Substitutions in a minibinder against the Fibrobacter HicA toxin

The target is HicA, the toxin of a Fibrobacter toxin-antitoxin system, or possibly one domain of it: MFYFSKNREINDFCNELVNSHLWEYSRRGKHISIKRTIKETTLNLTVPTTPSDPDAALRFRNKYRRLIRQYLIDNNIISA

The starting design is an 87-residue minibinder: SKEEEESDLSFILKMVLMQFGEGDDEKRKELIKEAVKIIMDPKLSKKEKEKALLSDKNKERIKAALGSDNEDKIKEMQTVLIRILNQ

Predicted complex (target, then binder):
């Protein structure tokens, strides 16, 4: 289990992704991220460590969904 | 490695299904399992894999996984499977 965020929902979501062995914890100084490497592509999503707004978890999950969508578009799997 | 390819393919299919919204987890797992089996089958030519992915049997798996009989969505999923095969 890793510490990602003060927001419990975000922290639990990130740990779930890491526990599936598909995503990795990454830290560069103050910045914490989750990463997934698929062949030559590395998906990277910065985790908000101390978000102050009530919709932070929803916005983070939406960022995750957009990251996934962009990967699928970039690899010509789905259309924009 | 074969295990790595299988894991990456399963992940990509899971990501694709996420784009279609919520769905039945068990039906989605079944579609992913069968699609991976077809795509990675060394005994099938690419044309045979295409035919299997577009088959009526697999179309029923797609309908179950999407929870929808919407023809446009089914065709979109079929197109995506063919694109993945041709990667």

The site on the target spans strand residues Arg36 and Ile38, loop residues Leu22 and Trp23, a helix bearing Ile68, Arg69, Tyr71, Leu72 and Asn75, and the following loop, Asn76 to Ile78. The binder meets it with helix 1, helix 5 and its terminal Gln87. All structures and outcomes here come from computation, not experiment. Each trial modifies the incumbent, the best design so far, and is compared with it.

Trial 1. Problem: How does D8N/V16I/V80I fare? Solution: It ranks far worse. On binder helix 1, Asn8 keeps only a hydrogen bond to target Arg36 where Asp8 has a salt bridge, and Ile16 reaches target Ile77 as well as Leu72. On helix 5, Ile80 lies against target Ile78 instead of Ile77. Lost charge or added bulk could be responsible.

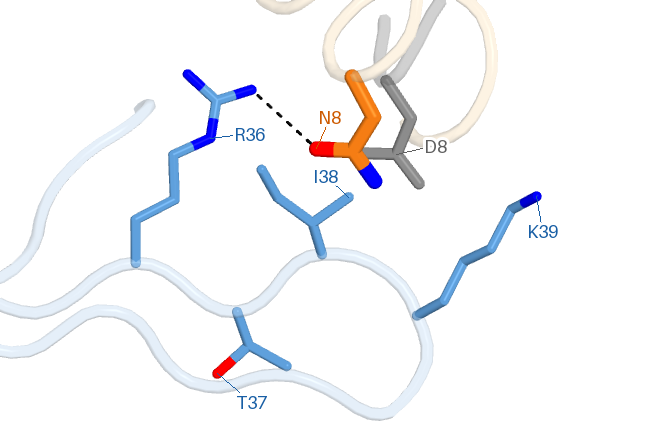
D8N near target Arg36 and Ile38, with the old side chain gray, the new one orange and target residues blue. Each close-up shows one of several predicted models, with close polar atoms joined by dashes; a bond that most other predictions lack is treated as absent in the text.

Trial 2. Problem: What does R83Q do on helix 5? Solution: The predicted effect is negative. Binder Arg83 rests on target Ile77 and hydrogen-bonds to its backbone, whereas Gln83 only grazes Asn76 and Ile77. Glutamine can donate hydrogen bonds, but apparently is poorly placed to do so here.

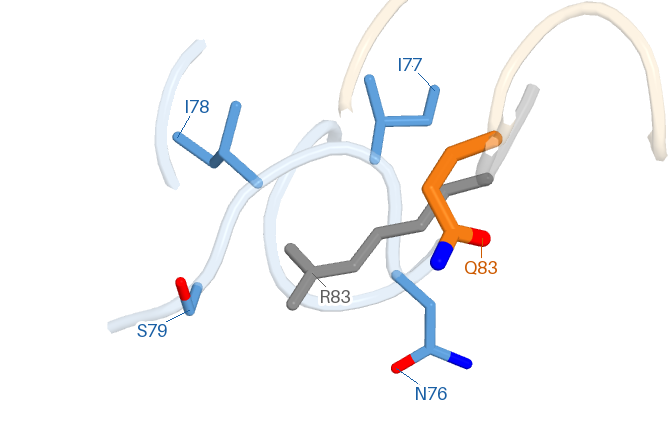
R83Q beside target Asn76, Ile77 and Ile78.

Trial 3. Problem: What follows from D8L? Solution: The variant is inferior by the score. Binder Leu8 retains the contact with target Ile38 but cannot pair with Arg36. This suggests that aspartate's charge supplies something that hydrophobic contact does not replace.

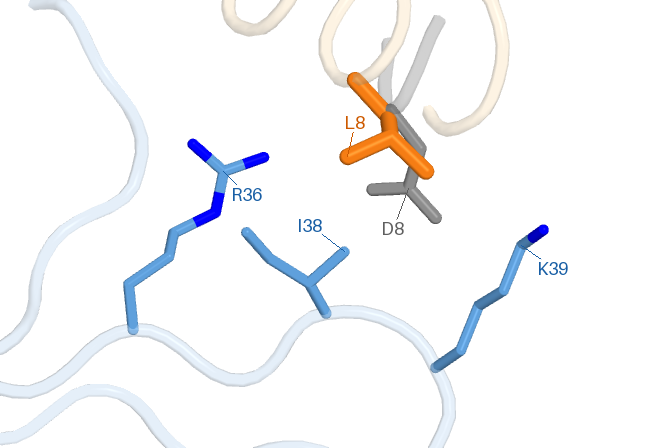
D8L with target Arg36, Ile38 and Lys39.

Trial 4. Problem: How does Q87E affect the design? Solution: It ranks worse. The binder's Gln87 hydrogen-bonds to the backbone of target Asn75, while Glu87 merely brushes Lys39, Asn75 and Ile77. Binder Phe11 gains contact with target Leu43. The likely cost is the amide's hydrogen-bond donor, which a carboxylate lacks.

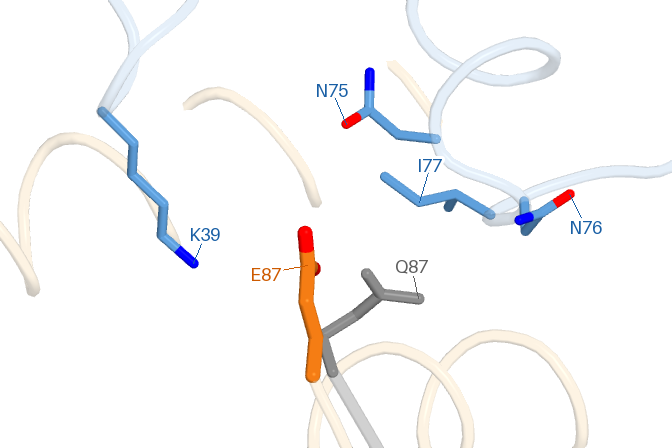
Q87E near target Lys39, Asn75 and Ile77.

Trial 5. Problem: What happens with V80E on helix 5? Solution: The predicted effect is strongly negative. Binder Val80 sits against target Ile77, and with glutamate there the complex has no reliable modelled arrangement. A charge is probably costly beside this hydrophobic side chain.

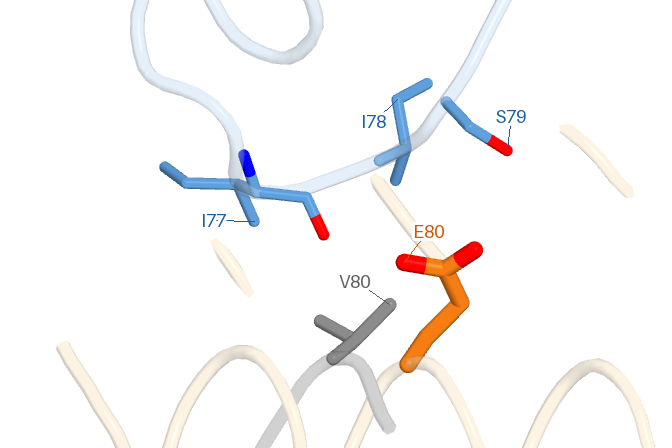
V80E beside target Ile77, Ile78 and Ser79.

Trial 6. Problem: Where does F11S leave the design? Solution: It ranks about level, and the incumbent stays. Binder Phe11 covers target Leu22, Trp23, Arg36 and Ile38. Ser11 gives up that packing but hydrogen-bonds to Arg36, while binder Met15 picks up Ile38. These gains may offset the missing ring.

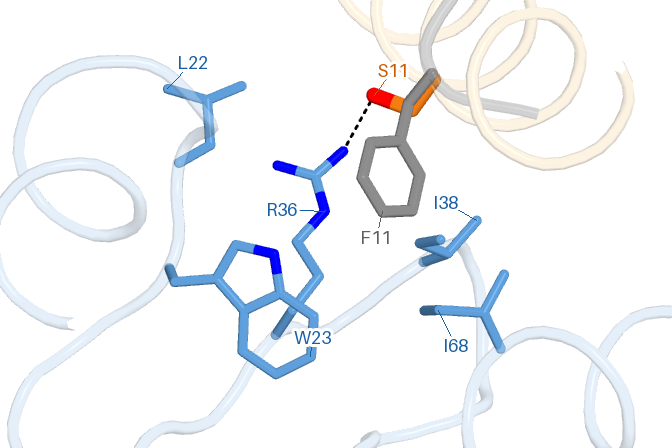
F11S among target Leu22, Trp23, Arg36 and Ile38.

Trial 7. Problem: What comes of V16A/V80A/R83N? Solution: It ranks better and becomes the incumbent. Binder Ala16 and Ala80 only skim target Leu72 and Ile77, respectively, where the valines pack. Asn83 nestles against Asn76 and Ile77 and hydrogen-bonds to the backbone of both, whereas Arg83 bonds only to Ile77. Smaller side chains may let the short amide settle against this target loop, but no substitution can be credited individually.

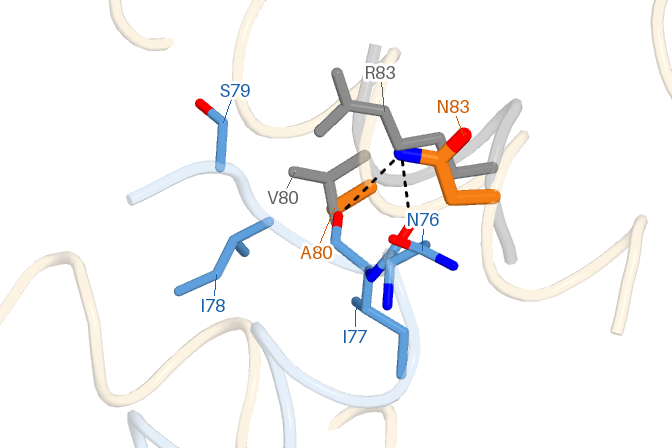
R83N and V80A beside target Asn76, Ile77 and Ile78.

Trial 8. Problem: What is the effect of Q87Y? Solution: The ranking is essentially unchanged, so Gln87 stays. Binder Tyr87 loses the bond to target Asn75 but hydrogen-bonds to Tyr71 and, through backbone, to Lys39. It also lies against both, plus Asn75 and Ile77. The broader contact seems only to compensate for what is lost.

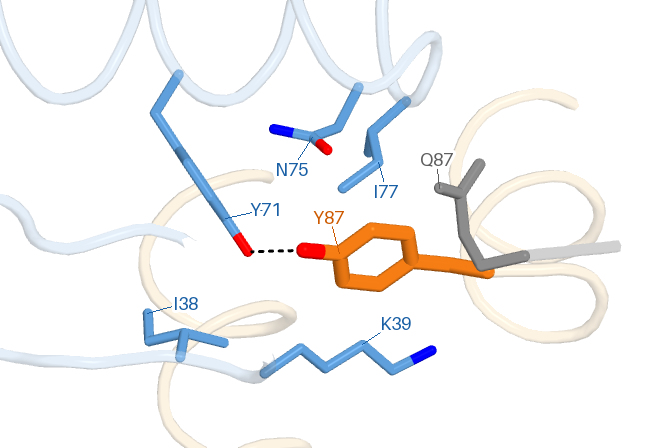
Q87Y with target Lys39, Tyr71, Asn75 and Ile77.

Trial 9. Problem: How does D8A/I12K/Q87E compare? Solution: It is far inferior by the score, and no dependable pose emerges. The substitutions remove the groups that bond to target Arg36 and Asn75. They also put a charge at binder position 12, where isoleucine lightly touches target Ile38, Tyr71, Leu72 and Ile77. Any of these could contribute.

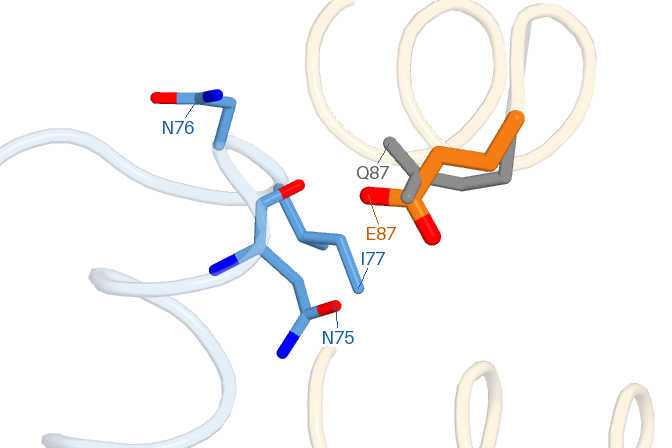
Q87E, laid onto the earlier design's pose, near target Asn75, Asn76 and Ile77.

Trial 10. Problem: What does N83D bring? Solution: The design ranks far worse, with its placement on the target uncertain. Aspartate keeps the size of binder Asn83 but cannot donate hydrogen bonds. That plausibly undoes the attachment to target Asn76 and Ile77, whose backbone carbonyls would repel a negative charge.

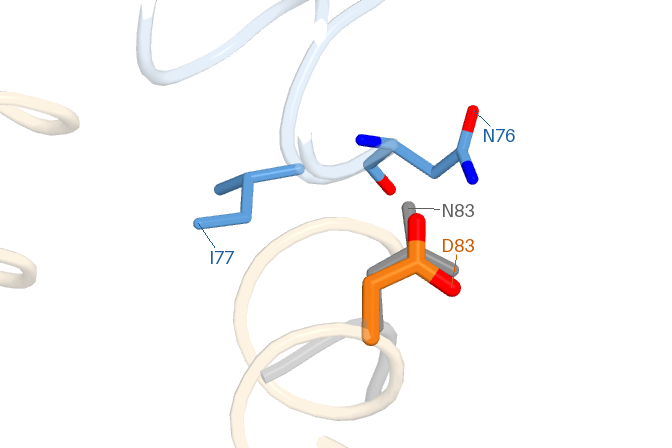
N83D beside target Asn76 and Ile77.

Trial 11. Problem: What results from F11K/M15I/N83Y? Solution: The predicted effect is strongly negative. Binder Lys11 finds no lasting partner, Ile15 keeps target Tyr71 and Leu72 but loses Ile68, and Tyr83 lies along target Asn76 to Ser79 without the backbone bonds. The binder shifts, bringing its Met18 onto target Arg36 and Ile38, while its Asp8 loses both. The new packing apparently cannot make up for the lost contacts.

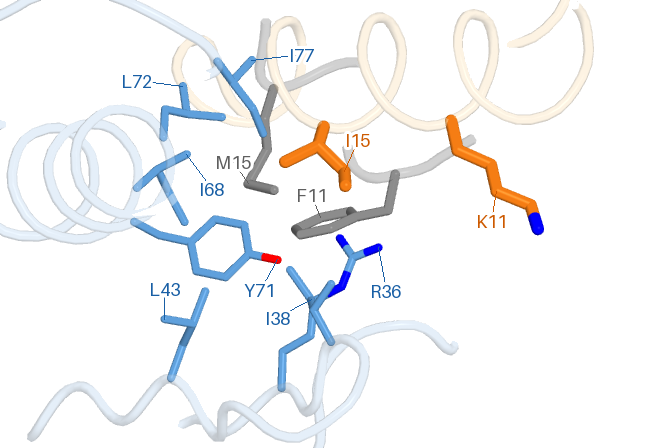
M15I and F11K with target Arg36, Ile38, Ile68, Tyr71 and Leu72.

Trial 12. Problem: How does F11R/Q19I/Q87N perform? Solution: It ranks far worse and yields no trustworthy pose. Binder Arg11 would bring a positive charge near target Arg36, Ile19 replaces an amide resting on target Leu72 and Ile78, and Asn87 may be too short to reach target Asn75. Their effects cannot be separated.

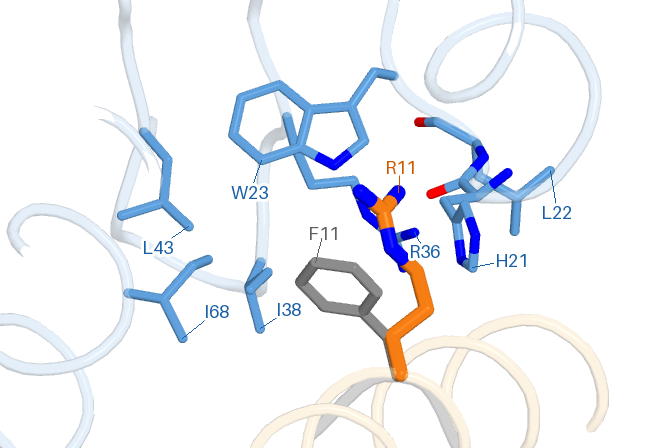
F11R, laid onto the earlier design's pose, near target Trp23, Arg36, Ile38 and Leu43.

Trial 13. Problem: What does Q87E do in the current incumbent? Solution: The predicted effect is negative, as in trial 4. Binder Glu87 again forfeits the bond to the target's Asn75 backbone and hardly meets Lys39 or Asn75. The repeat supports the idea that a donor matters here.

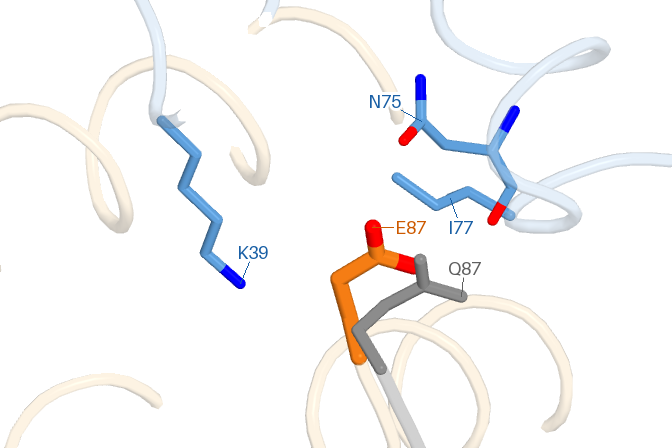
Q87E beside target Lys39, Asn75 and Ile77.

Trial 14. Problem: How does Q19E on helix 1 turn out? Solution: It is inferior by the score. Binder Glu19 forms salt bridges with target Arg65 and Arg69 and keeps Ile78, but leaves Leu72. Binder Phe20 also gains target Ile78. The contacts do not readily explain the result, though exposed salt bridges often repay little of the cost of displacing water.

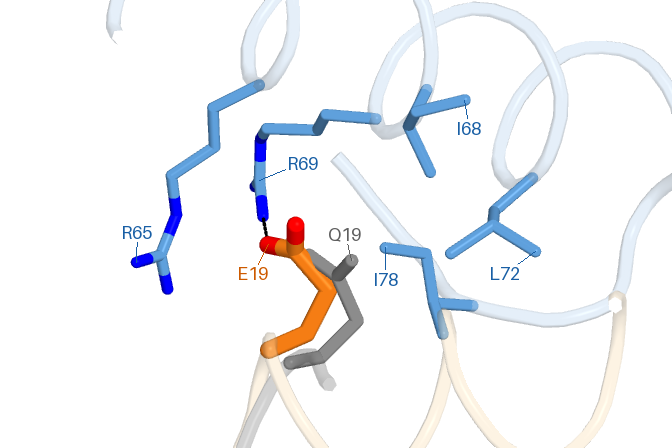
Q19E with target Arg65, Arg69, Leu72 and Ile78.

Trial 15. Problem: What is the outcome of A16R? Solution: It ranks far worse. Binder Ala16 just reaches target Leu72, whereas Arg16 extends to Ile78. Meanwhile binder Met15 loses Leu72 and Gln19 loses Ile78, suggesting that the long, charged side chain displaces its neighbors from this hydrophobic patch.

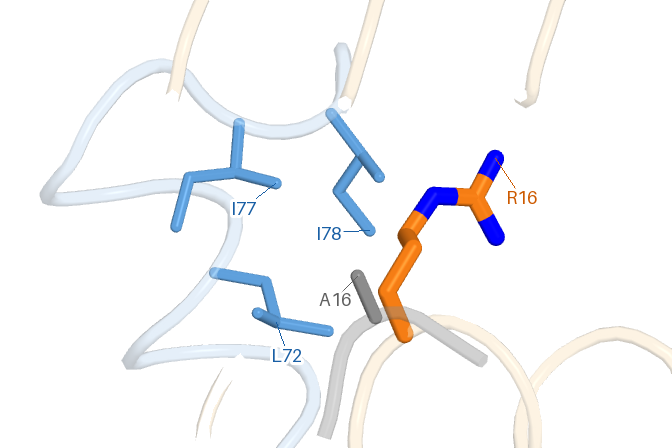
A16R near target Leu72, Ile77 and Ile78.

Trial 16. Problem: What does I12V/M15K/A16K produce? Solution: The predicted effect is strongly negative, and the binder cannot be placed with confidence. Val12 trims an already marginal contact, while the two lysines would face the target helix around Ile68, Tyr71 and Leu72. Burying charge there is a plausible cause, though neither lysine is tested alone.

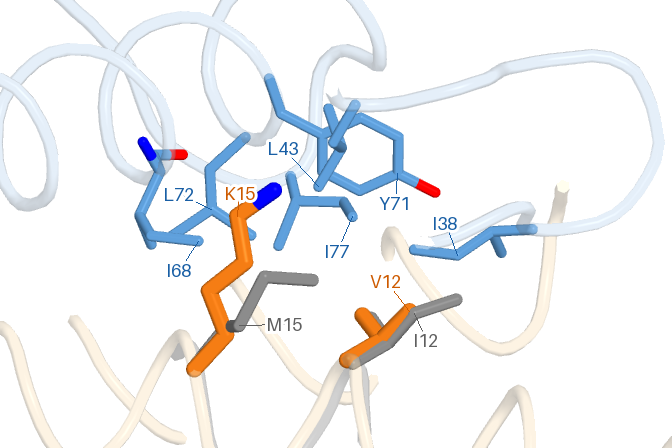
M15K and I12V, laid onto the earlier design's pose, near target Ile38, Ile68, Tyr71 and Leu72.

Trial 17. Problem: What difference does M15Q make? Solution: It is superior by the score and becomes the incumbent. Binder Gln15 keeps methionine's contacts with target Ile68 and Leu72 but releases Tyr71. Binder Phe11 now reaches target Ile68, and Phe20 reaches Ile78. With no hydrogen bond to the target seen for Gln15, the gain may come from how its neighbors settle.

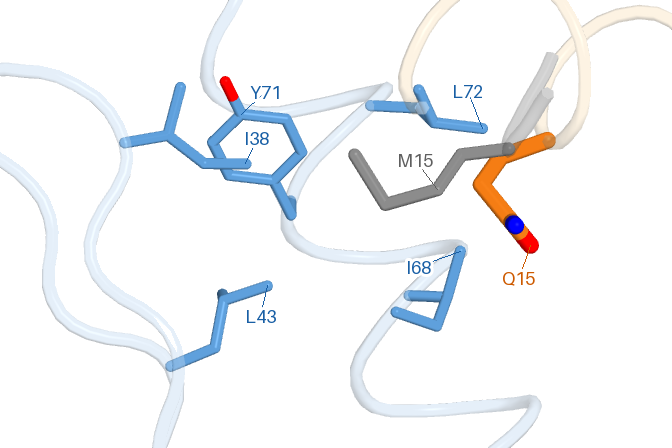
M15Q with target Ile68, Tyr71 and Leu72.

Trial 18. Problem: What follows from F11E? Solution: The design ranks far worse and lacks a credible pose. Binder Phe11 lies against target Arg36, Ile38 and Ile68. Glutamate could in principle pair with the arginine, but would also bring charge against two isoleucines. Since serine is tolerated in an earlier background, the charge may matter more than the missing ring.

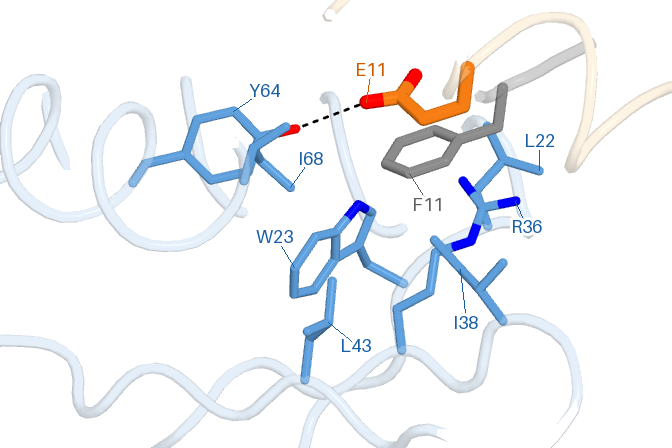
F11E near target Arg36, Ile38 and Ile68.

Trial 19. Problem: How does D8V/F11E/I12F fare? Solution: It is far inferior by the score, with no well-defined pose. Binder Val8 cannot form the salt bridge to target Arg36, and Phe12 adds bulk near target Ile38 and Tyr71. F11E alone has a similar outcome, so little can be inferred about the other two.

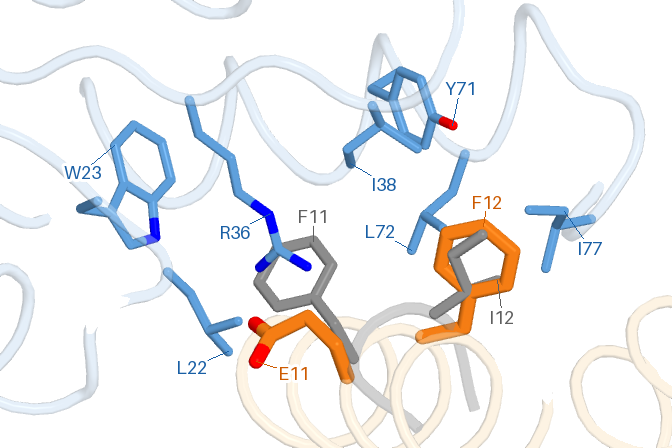
F11E and I12F near target Arg36, Ile38, Tyr71 and Leu72.

The best design is that of trial 17, which carries M15Q/V16A/V80A/R83N, ranks far better than the start and has a confidently predicted interface: SKEEEESDLSFILKQALMQFGEGDDEKRKELIKEAVKIIMDPKLSKKEKEKALLSDKNKERIKAALGSDNEDKIKEMQTALINILNQ

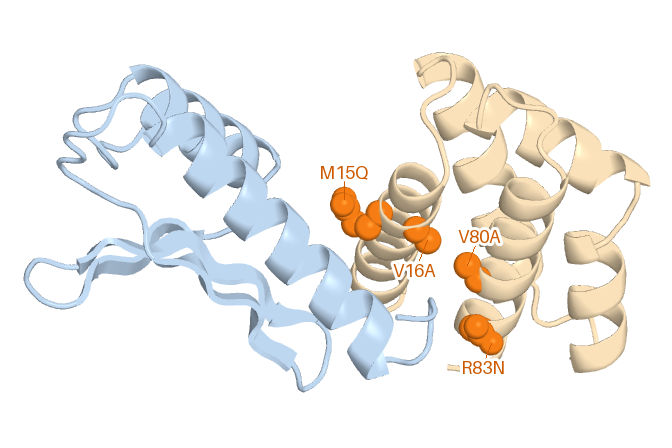
The final complex, with the target pale blue, the binder pale orange and side chains that differ from the start as orange spheres.

What does this target want from a binder? The predictions favor polar anchors around an uncharged center. The anchors are binder Asp8, paired with target Arg36, and two amides that bond to target backbone: Asn83 to Asn76 and Ile77, and Gln87 to Asn75. Tyrosine does about as well at position 87.

Between them, binder Phe11 covers target Arg36, Ile38 and Ile68, although serine there ranks level in the starting design. Gln15 rests on target Ile68 and Leu72, and Gln19 hydrogen-bonds to target Arg69 while touching Leu72 and Ile78. Binder Phe20 and Ile84 add hydrophobic contact with target Ile78 and Ile77, respectively. Small side chains suit binder positions 16 and 80, at least together with Asn83.

The predictions disfavor losing the charge at binder position 8, placing acids at 11, 19, 80, 83 or 87, and putting arginine at 16. Basic residues at 11, 12 and 15 are also suspect, though they appear only in combinations.